Q: The target is a CRISPR-associated protein from Bacillaceae, or possibly one domain of it, and the binder is a nanobody.

Target: MKMFVILSHKLSEIQIQEINQRFKIDDIVYLPDSLQKIWSNIPASGEWQEDFLREIKNWLSKQLKKGDKLIVQGEFGATFCLVQWLKKRGYVVYYATTERKVIEEQLKDGTIRTNRIFQHVNFREYPAG

Starting nanobody: EVQLLESGGGEVQPGGSLRLSCAASGFTSGDLAESWYRQAPGKQREWVSYIDQGDFLDYAESVKGRFTISRDNAKNTLYLQMSSLRAEDTAVYYCAKTQLVPWPDGSRRIRLVWGQGTLVTVKP

A model of the two together, with the target as the first chain:
Amino acid sequence: MKMFVILSHKLSEIQIQEINQRFKIDDIVYLPDSLQKIWSNIPASGEWQEDFLREIKNWLSKQLKKGDKLIVQGEFGATFCLVQWLKKRGYVVYYATTERKVIEEQLKDGTIRTNRIFQHVNFREYPAG
Amino acid sequence: EVQLLESGGGEVQPGGSLRLSCAASGFTSGDLAESWYRQAPGKQREWVSYIDQGDFLDYAESVKGRFTISRDNAKNTLYLQMSSLRAEDTAVYYCAKTQLVPWPDGSRRIRLVWGQGTLVTVKP
Repeated sequence: MKMFVILSHKLSEIQIQEINQRFKIDDIVYLPDSLQKIWSNIPASGEWQEDFLREIKNWLSKQLKKGDKLIVQGEFGATFCLVQWLKKRGYVVYYATTERKVIEEQLKDGTIRTNRIFQHVNFREYPAG
Repeated sequence: EVQLLESGGGEVQPGGSLRLSCAASGFTSGDLAESWYRQAPGKQREWVSYIDQGDFLDYAESVKGRFTISRDNAKNTLYLQMSSLRAEDTAVYYCAKTQLVPWPDGSRRIRLVWGQGTLVTVKP
């Protein structure tokens, strides 16, 4: 059983731990570099083109087996299209939830700096809609 | 191919301290994070701490304030300084490296490389 990861960034250690421990999945698979570039660089200009995701869909069709799971997040239109396509084919697809956390940092001069970060909470299944 | 070897385990009284070391040998590529895990008898292996490539780190709640992770990149060695040890800290401690490695099908995959473990016993 594999977890396919289609994100604009790399998983954090905490996210990897959730995949391993909650889902009991050790095989975590990223896109090949050429396809990762496509996912990370969906054109911002012009209309949506049906072929934007063609190579990604083709690769996934060859690699996915029954029971494999996916994490999909990126450009909103690409994410919507890919998740819809995967759910129609019977795959479970997740996204990462985060929450804002305020942390304090003592700098070398003794001052306190407050930072706002988004911290991973868990992976949540995309709803059927 | 990286190999990991833990050392520094032993017996200690409650409230005592130990420092674990994890020496890495071999060439590494695509390293994402280094971690400590532990496994008490009859229990599942649990995460203890990690440090990533950007020196961000975190700890399991059960060890916050008592354990400190650090690394020496010049020596390729990961450390876990344990203090205020309790009986529930008794376990085999493992270090691990999280790597992103290329695969023959063109994909990139996460791999965890594990050491053999070092036993820590906190006497009653």

Where is the site?

A: It spans the target helix carrying Glu13, Ile16 and Gln17 and the strand from Asp27 to Tyr30, which pairs with the nanobody's CDR3 loop. Numbering is sequential along each chain and follows no antibody scheme. All structures and outcomes here are predicted, not measured.

Q: What does L112F do in the first round?

A: Leu112, in CDR3, only grazes the target's Ile16 and Asn20. The mutant scores far above the start and becomes the best design so far. Phe112 rests against both residues and the target's Asp26, so the ring probably fills space that leucine leaves open. Binder Arg109 also gains a salt bridge to target Asp27, though hydrogen bonds to target Glu13 are lost.

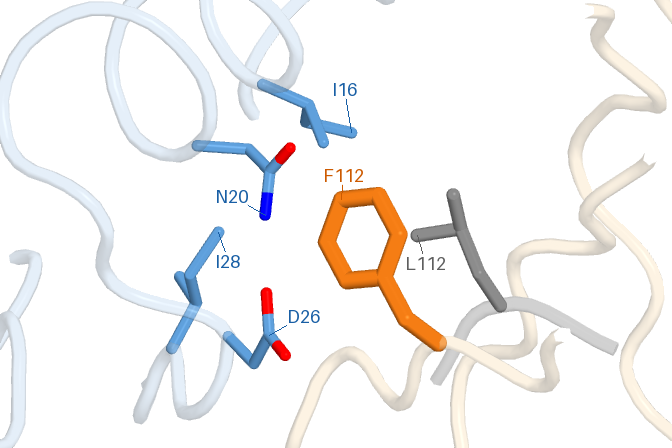
L112F beside target Ile16, Asn20 and Asp26, with the old side chain gray, the new one orange and target residues blue. These views use one predicted model apiece and draw its polar contacts as dashes; the text counts only contacts that most of the models share.

Q: With Phe112 kept, what about R109Q?

A: Besides bridging to Asp27, CDR3's Arg109 lies against the target's Val29. Glutamine scores far below the best design so far, and the nanobody can no longer be placed reliably. Losing the charge pair with nothing to compensate may be the cause.

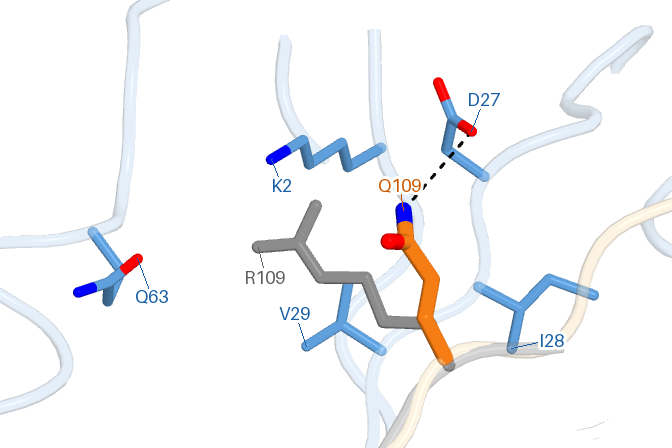
R109Q near target Asp27 and Val29.

Q: And next door, I110W?

A: Ile110 nestles among the target's Ile16, Ile28 and Tyr30, with a backbone hydrogen bond to Ile28. This mutant scores far below, yielding no trustworthy model of the complex. Tryptophan is probably too bulky for this hydrophobic spot between helix and strand.

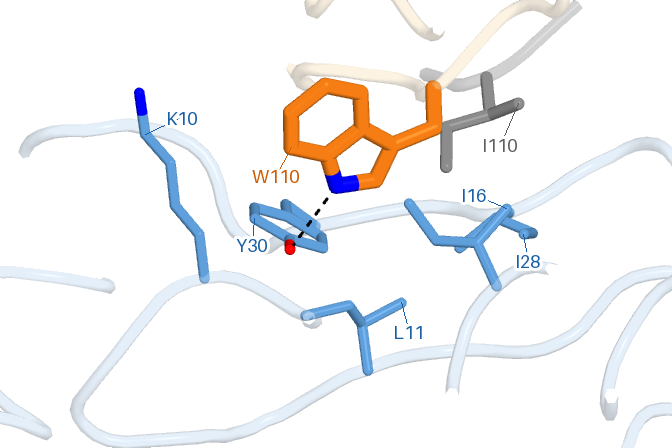
I110W among target Ile16, Ile28 and Tyr30.

Q: How does L32G fare in CDR1?

A: Leu32 just brushes the target's Ile16. Glycine scores below the best design so far. It hardly reaches target Glu13, and the framework contacts shift: binder Tyr37 gains hydrogen bonds to the helix while Arg45 and Trp47 lose contacts there. A more flexible CDR1 may be responsible.

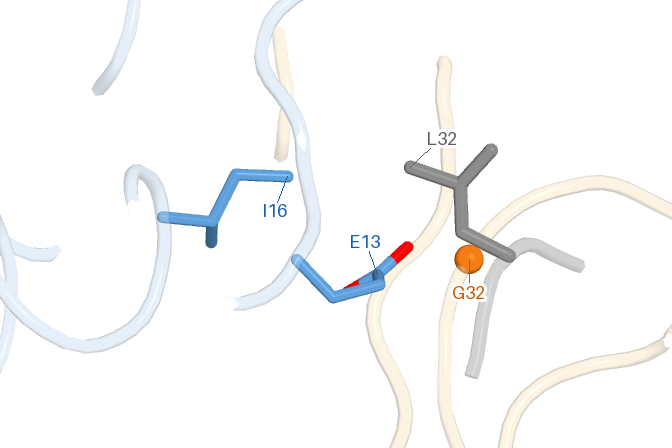
L32G with target Glu13 and Ile16.

Q: What happens with L100I?

A: CDR3's Leu100 leans on the target's Tyr30, and its isomer scores below it. Ile100 touches target Lys10 as well as Tyr30, but binder Phe112 stops packing against target Asp26. Branching closer to the backbone may nudge the loop.

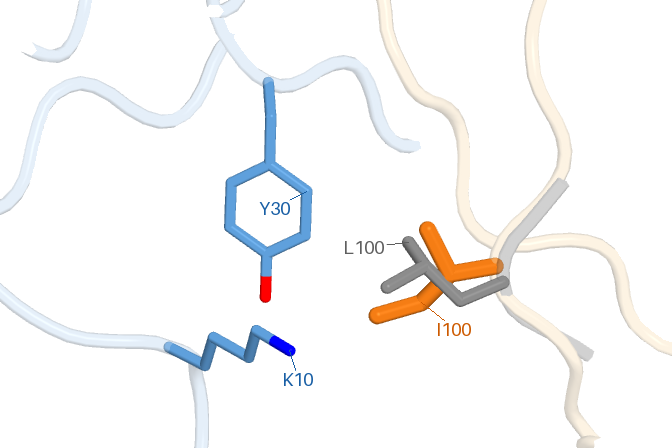
L100I beside target Lys10 and Tyr30.

Q: What does R109H give?

A: Arg109 still pairs with the target's Asp27 and touches Val29. Histidine scores above it, making L112F/R109H the best design so far. His109 hydrogen-bonds to Asp27 and lies against both residues. New binder contacts also appear: Asp105 with target Gln63, Ser107 with target Pro32, and Arg111 with target Asp27. A compact polar ring may let CDR3 settle closer to the strand.

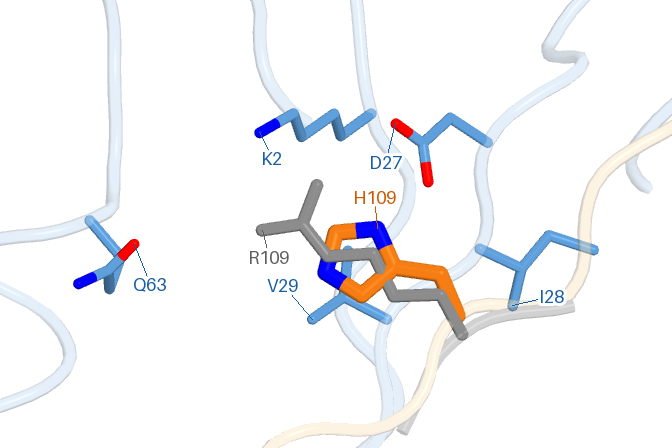
R109H near target Asp27, Val29 and Gln63.

Q: What does L32G do on this new background?

A: Here Leu32 has no consistent contact with the target, yet the mutation again scores below. Gly32 makes none either, and binder Tyr37 loses touch with target Gln21. The leucine may act indirectly, by supporting the nanobody's own shape.

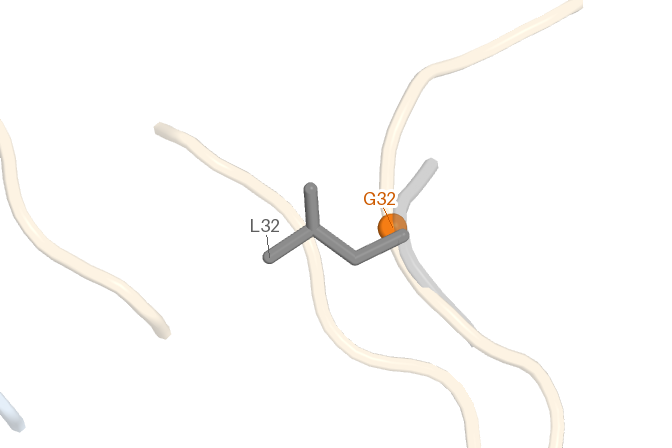
L32G, with no target residue close enough to draw.

Q: And its neighbor, A33L?

A: Ala33 sits against the target's Glu13. The larger residue scores below the best design so far. Leu33 touches the same glutamate, so the contacts do not explain the drop.

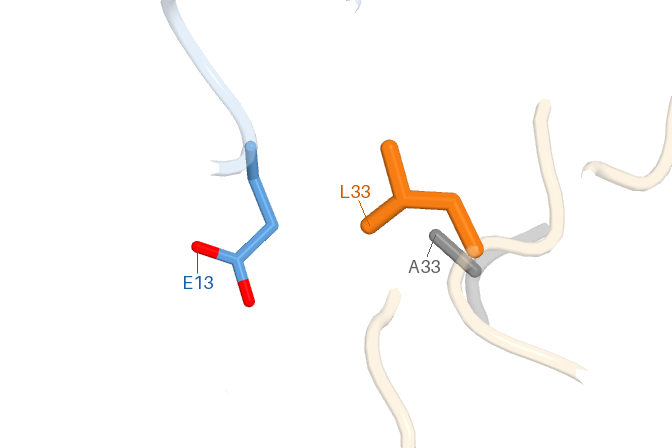
A33L beside target Glu13.

Q: Back in CDR3, what about G106E?

A: Gly106 skims the target's Pro32 and Asp33. Glutamate scores below it, with equally faint contacts. The loop may need glycine's backbone freedom, or the added negative charge may be unwelcome near Asp33.

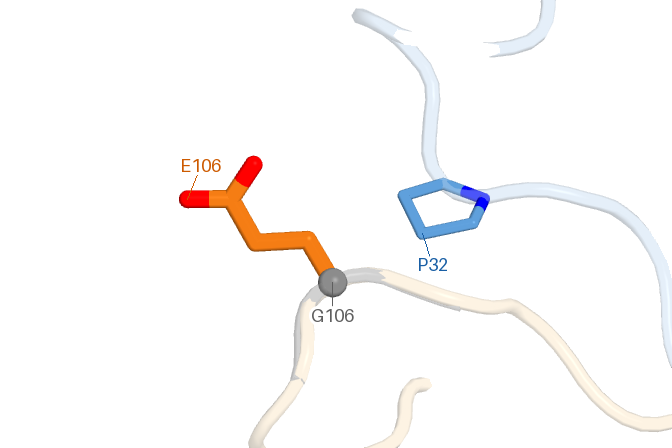
G106E near target Pro32.

Q: How does the round with S107T go?

A: Ser107, in CDR3, tucks against the target's Pro32 and Trp59. With threonine, the design scores below. Those contacts persist, but hydrogen bonds vanish between binder Asp105 and target Gln63, and between the backbones of binder Phe112 and target Asp26. The extra methyl may displace the loop.

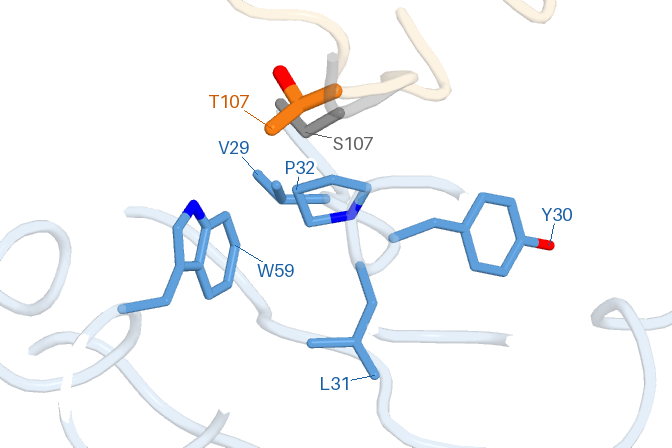
S107T beside target Pro32 and Trp59.

Q: What comes of R111K?

A: CDR3's Arg111 forms a salt bridge with the target's Asp27. Lysine scores about level, so arginine stays. Lys111 keeps both the bridge and the packing, suggesting that either positive side chain serves.

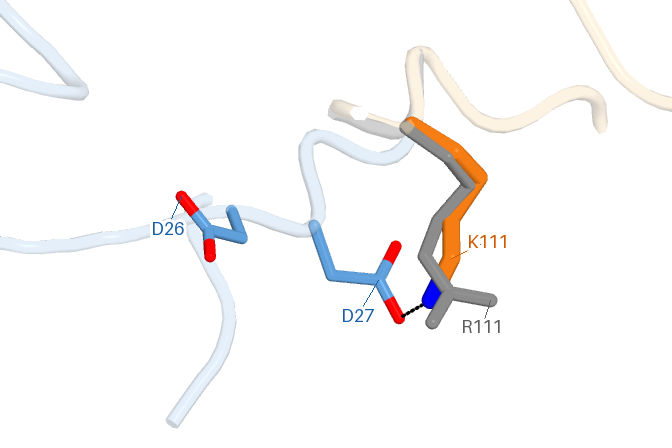
R111K with target Asp26 and Asp27.

Q: And Q53S, in CDR2?

A: Gln53 makes no lasting contact with the target. The mutation scores about the same and is not carried forward. Serine makes no steady contact either, which probably explains the tolerance.

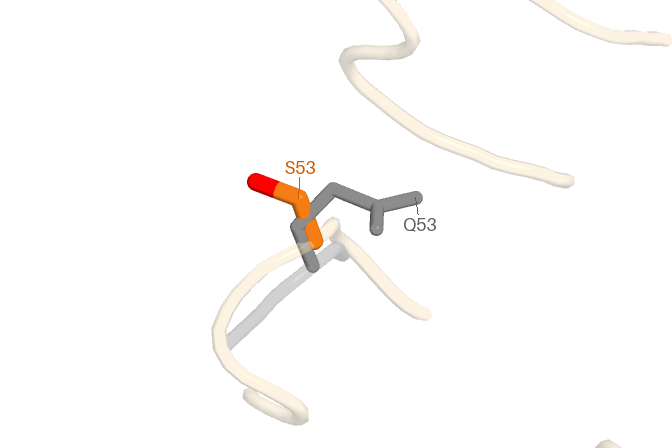
Q53S, with no target residue within drawing range.

Q: What does D105A do?

A: Asp105 hydrogen-bonds from CDR3 to the target's Gln63. Alanine scores far below the best design so far. It only grazes target Pro32, Trp59 and Gln63, and although binder Trp103 now reaches target Lys2, binder His109 and Arg111 lose contacts with target Asp27. The aspartate's bond seems to hold this stretch of loop in position.

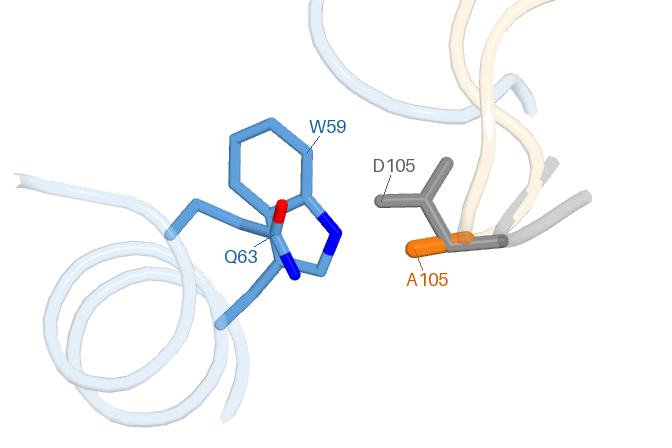
D105A near target Trp59 and Gln63.

Q: What about H109Y?

A: His109 bonds to the target's Asp27 and rests on Val29. Tyrosine scores far below it, and no dependable binding arrangement emerges. Its longer ring may not fit. Taken with arginine and glutamine, this suggests that the position depends on both fit and a good partnership with Asp27.

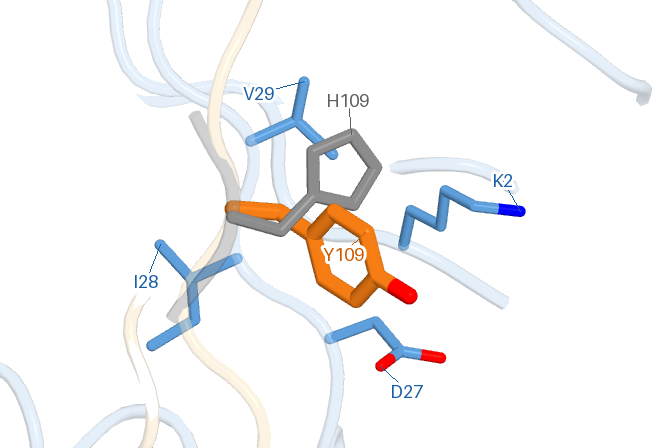
H109Y near target Asp27 and Val29.

Q: How does F112R fare?

A: Phe112 lies against the target's Ile16, Asn20 and Asp26, with a backbone bond to the last. The mutant scores far below. Arg112 still touches Ile16 but forms a salt bridge with target Glu13, leaving Asn20 and Asp26, and the framework contacts rearrange. The new charge pair apparently cannot replace the ring's packing.

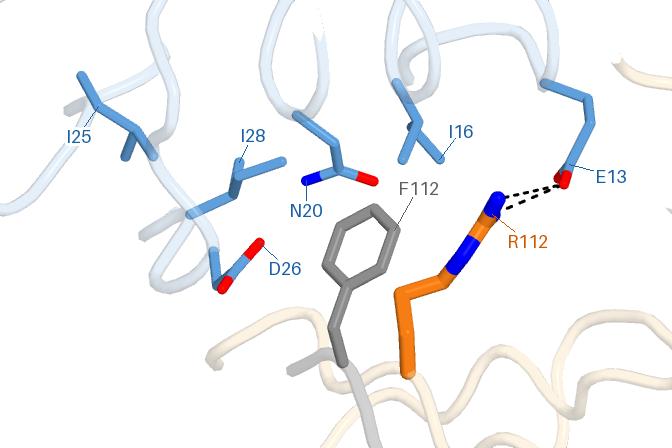
F112R among target Glu13, Ile16, Asn20 and Asp26.

Q: And S107M?

A: Ser107 fits against the target's Pro32 and Trp59. Methionine scores far below, leaving the nanobody's placement uncertain. Together with threonine, it suggests there is little room here.

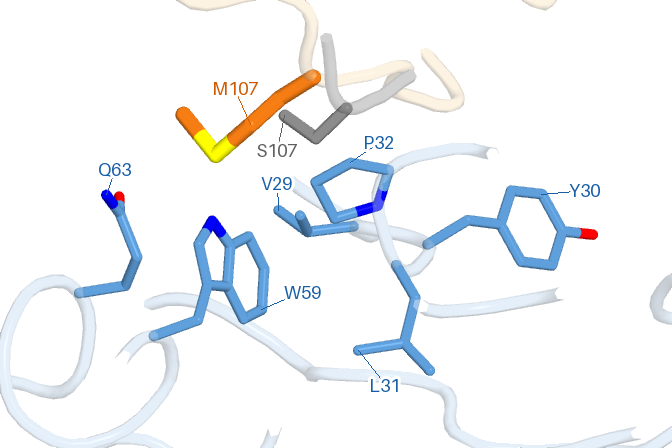
S107M beside target Pro32 and Trp59.

Q: What happens with R108N?

A: CDR3's Arg108 has a backbone hydrogen bond to the target's Tyr30 and a salt bridge to its Asp33, but lies near its positively charged Lys10. Asparagine scores on a par, so arginine is retained. Asn108 keeps only the backbone bond; losing an attraction and a repulsion may roughly cancel.

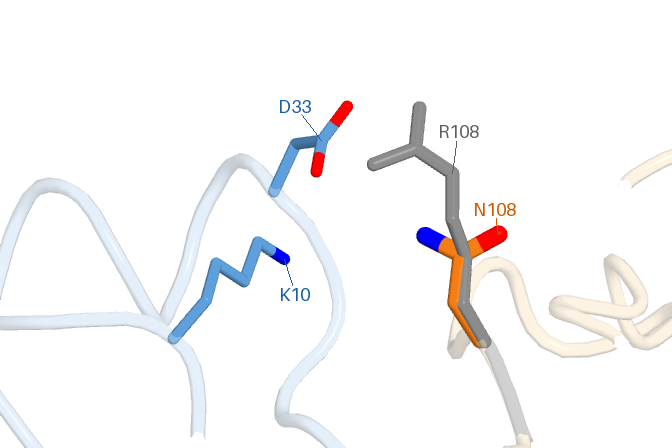
R108N with target Lys10 and Asp33.

Q: Which design is best overall?

A: L112F/R109H, which scores far above the start and has a moderately confident predicted interface.

Its sequence: EVQLLESGGGEVQPGGSLRLSCAASGFTSGDLAESWYRQAPGKQREWVSYIDQGDFLDYAESVKGRFTISRDNAKNTLYLQMSSLRAEDTAVYYCAKTQLVPWPDGSRHIRFVWGQGTLVTVKP

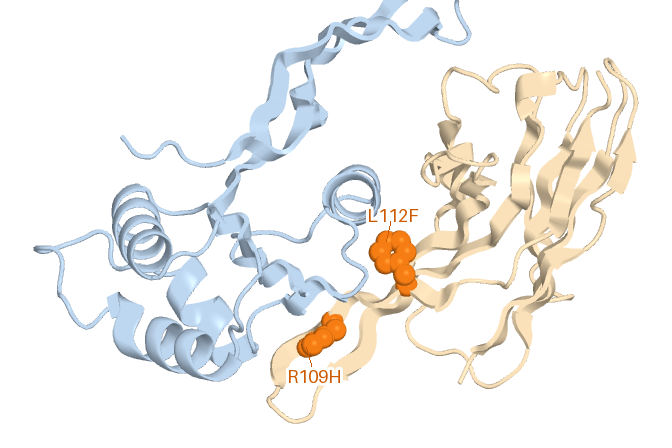
The whole complex, with the target pale blue, the nanobody pale orange and the L112F/R109H side chains as orange spheres.

Q: What does this target want from a binder?

A: The predictions favor a CDR3 laid along the target's strand, with backbone bonds from binder positions 108, 110 and 112 to target Tyr30, Ile28 and Asp26. Binder Ile110 and Phe112 supply hydrophobic packing around target Ile16, while Leu100 covers target Tyr30. Facing target Asp27, the preferred binder residues are histidine at 109 and a positive side chain at 111. The loop also does best with Asp105 reaching target Gln63 and a small serine at 107 against target Pro32 and Trp59. Binder Ala33, Tyr37, Trp47 and Tyr50 line the target's helix.

In the binder, the predictions argue against extra bulk at 33, 107 or 110, glutamine or tyrosine at 109, and arginine at 112. They also disfavor glycine at 32, isoleucine at 100, alanine at 105 and glutamate at 106, all of which may disturb how the loops sit.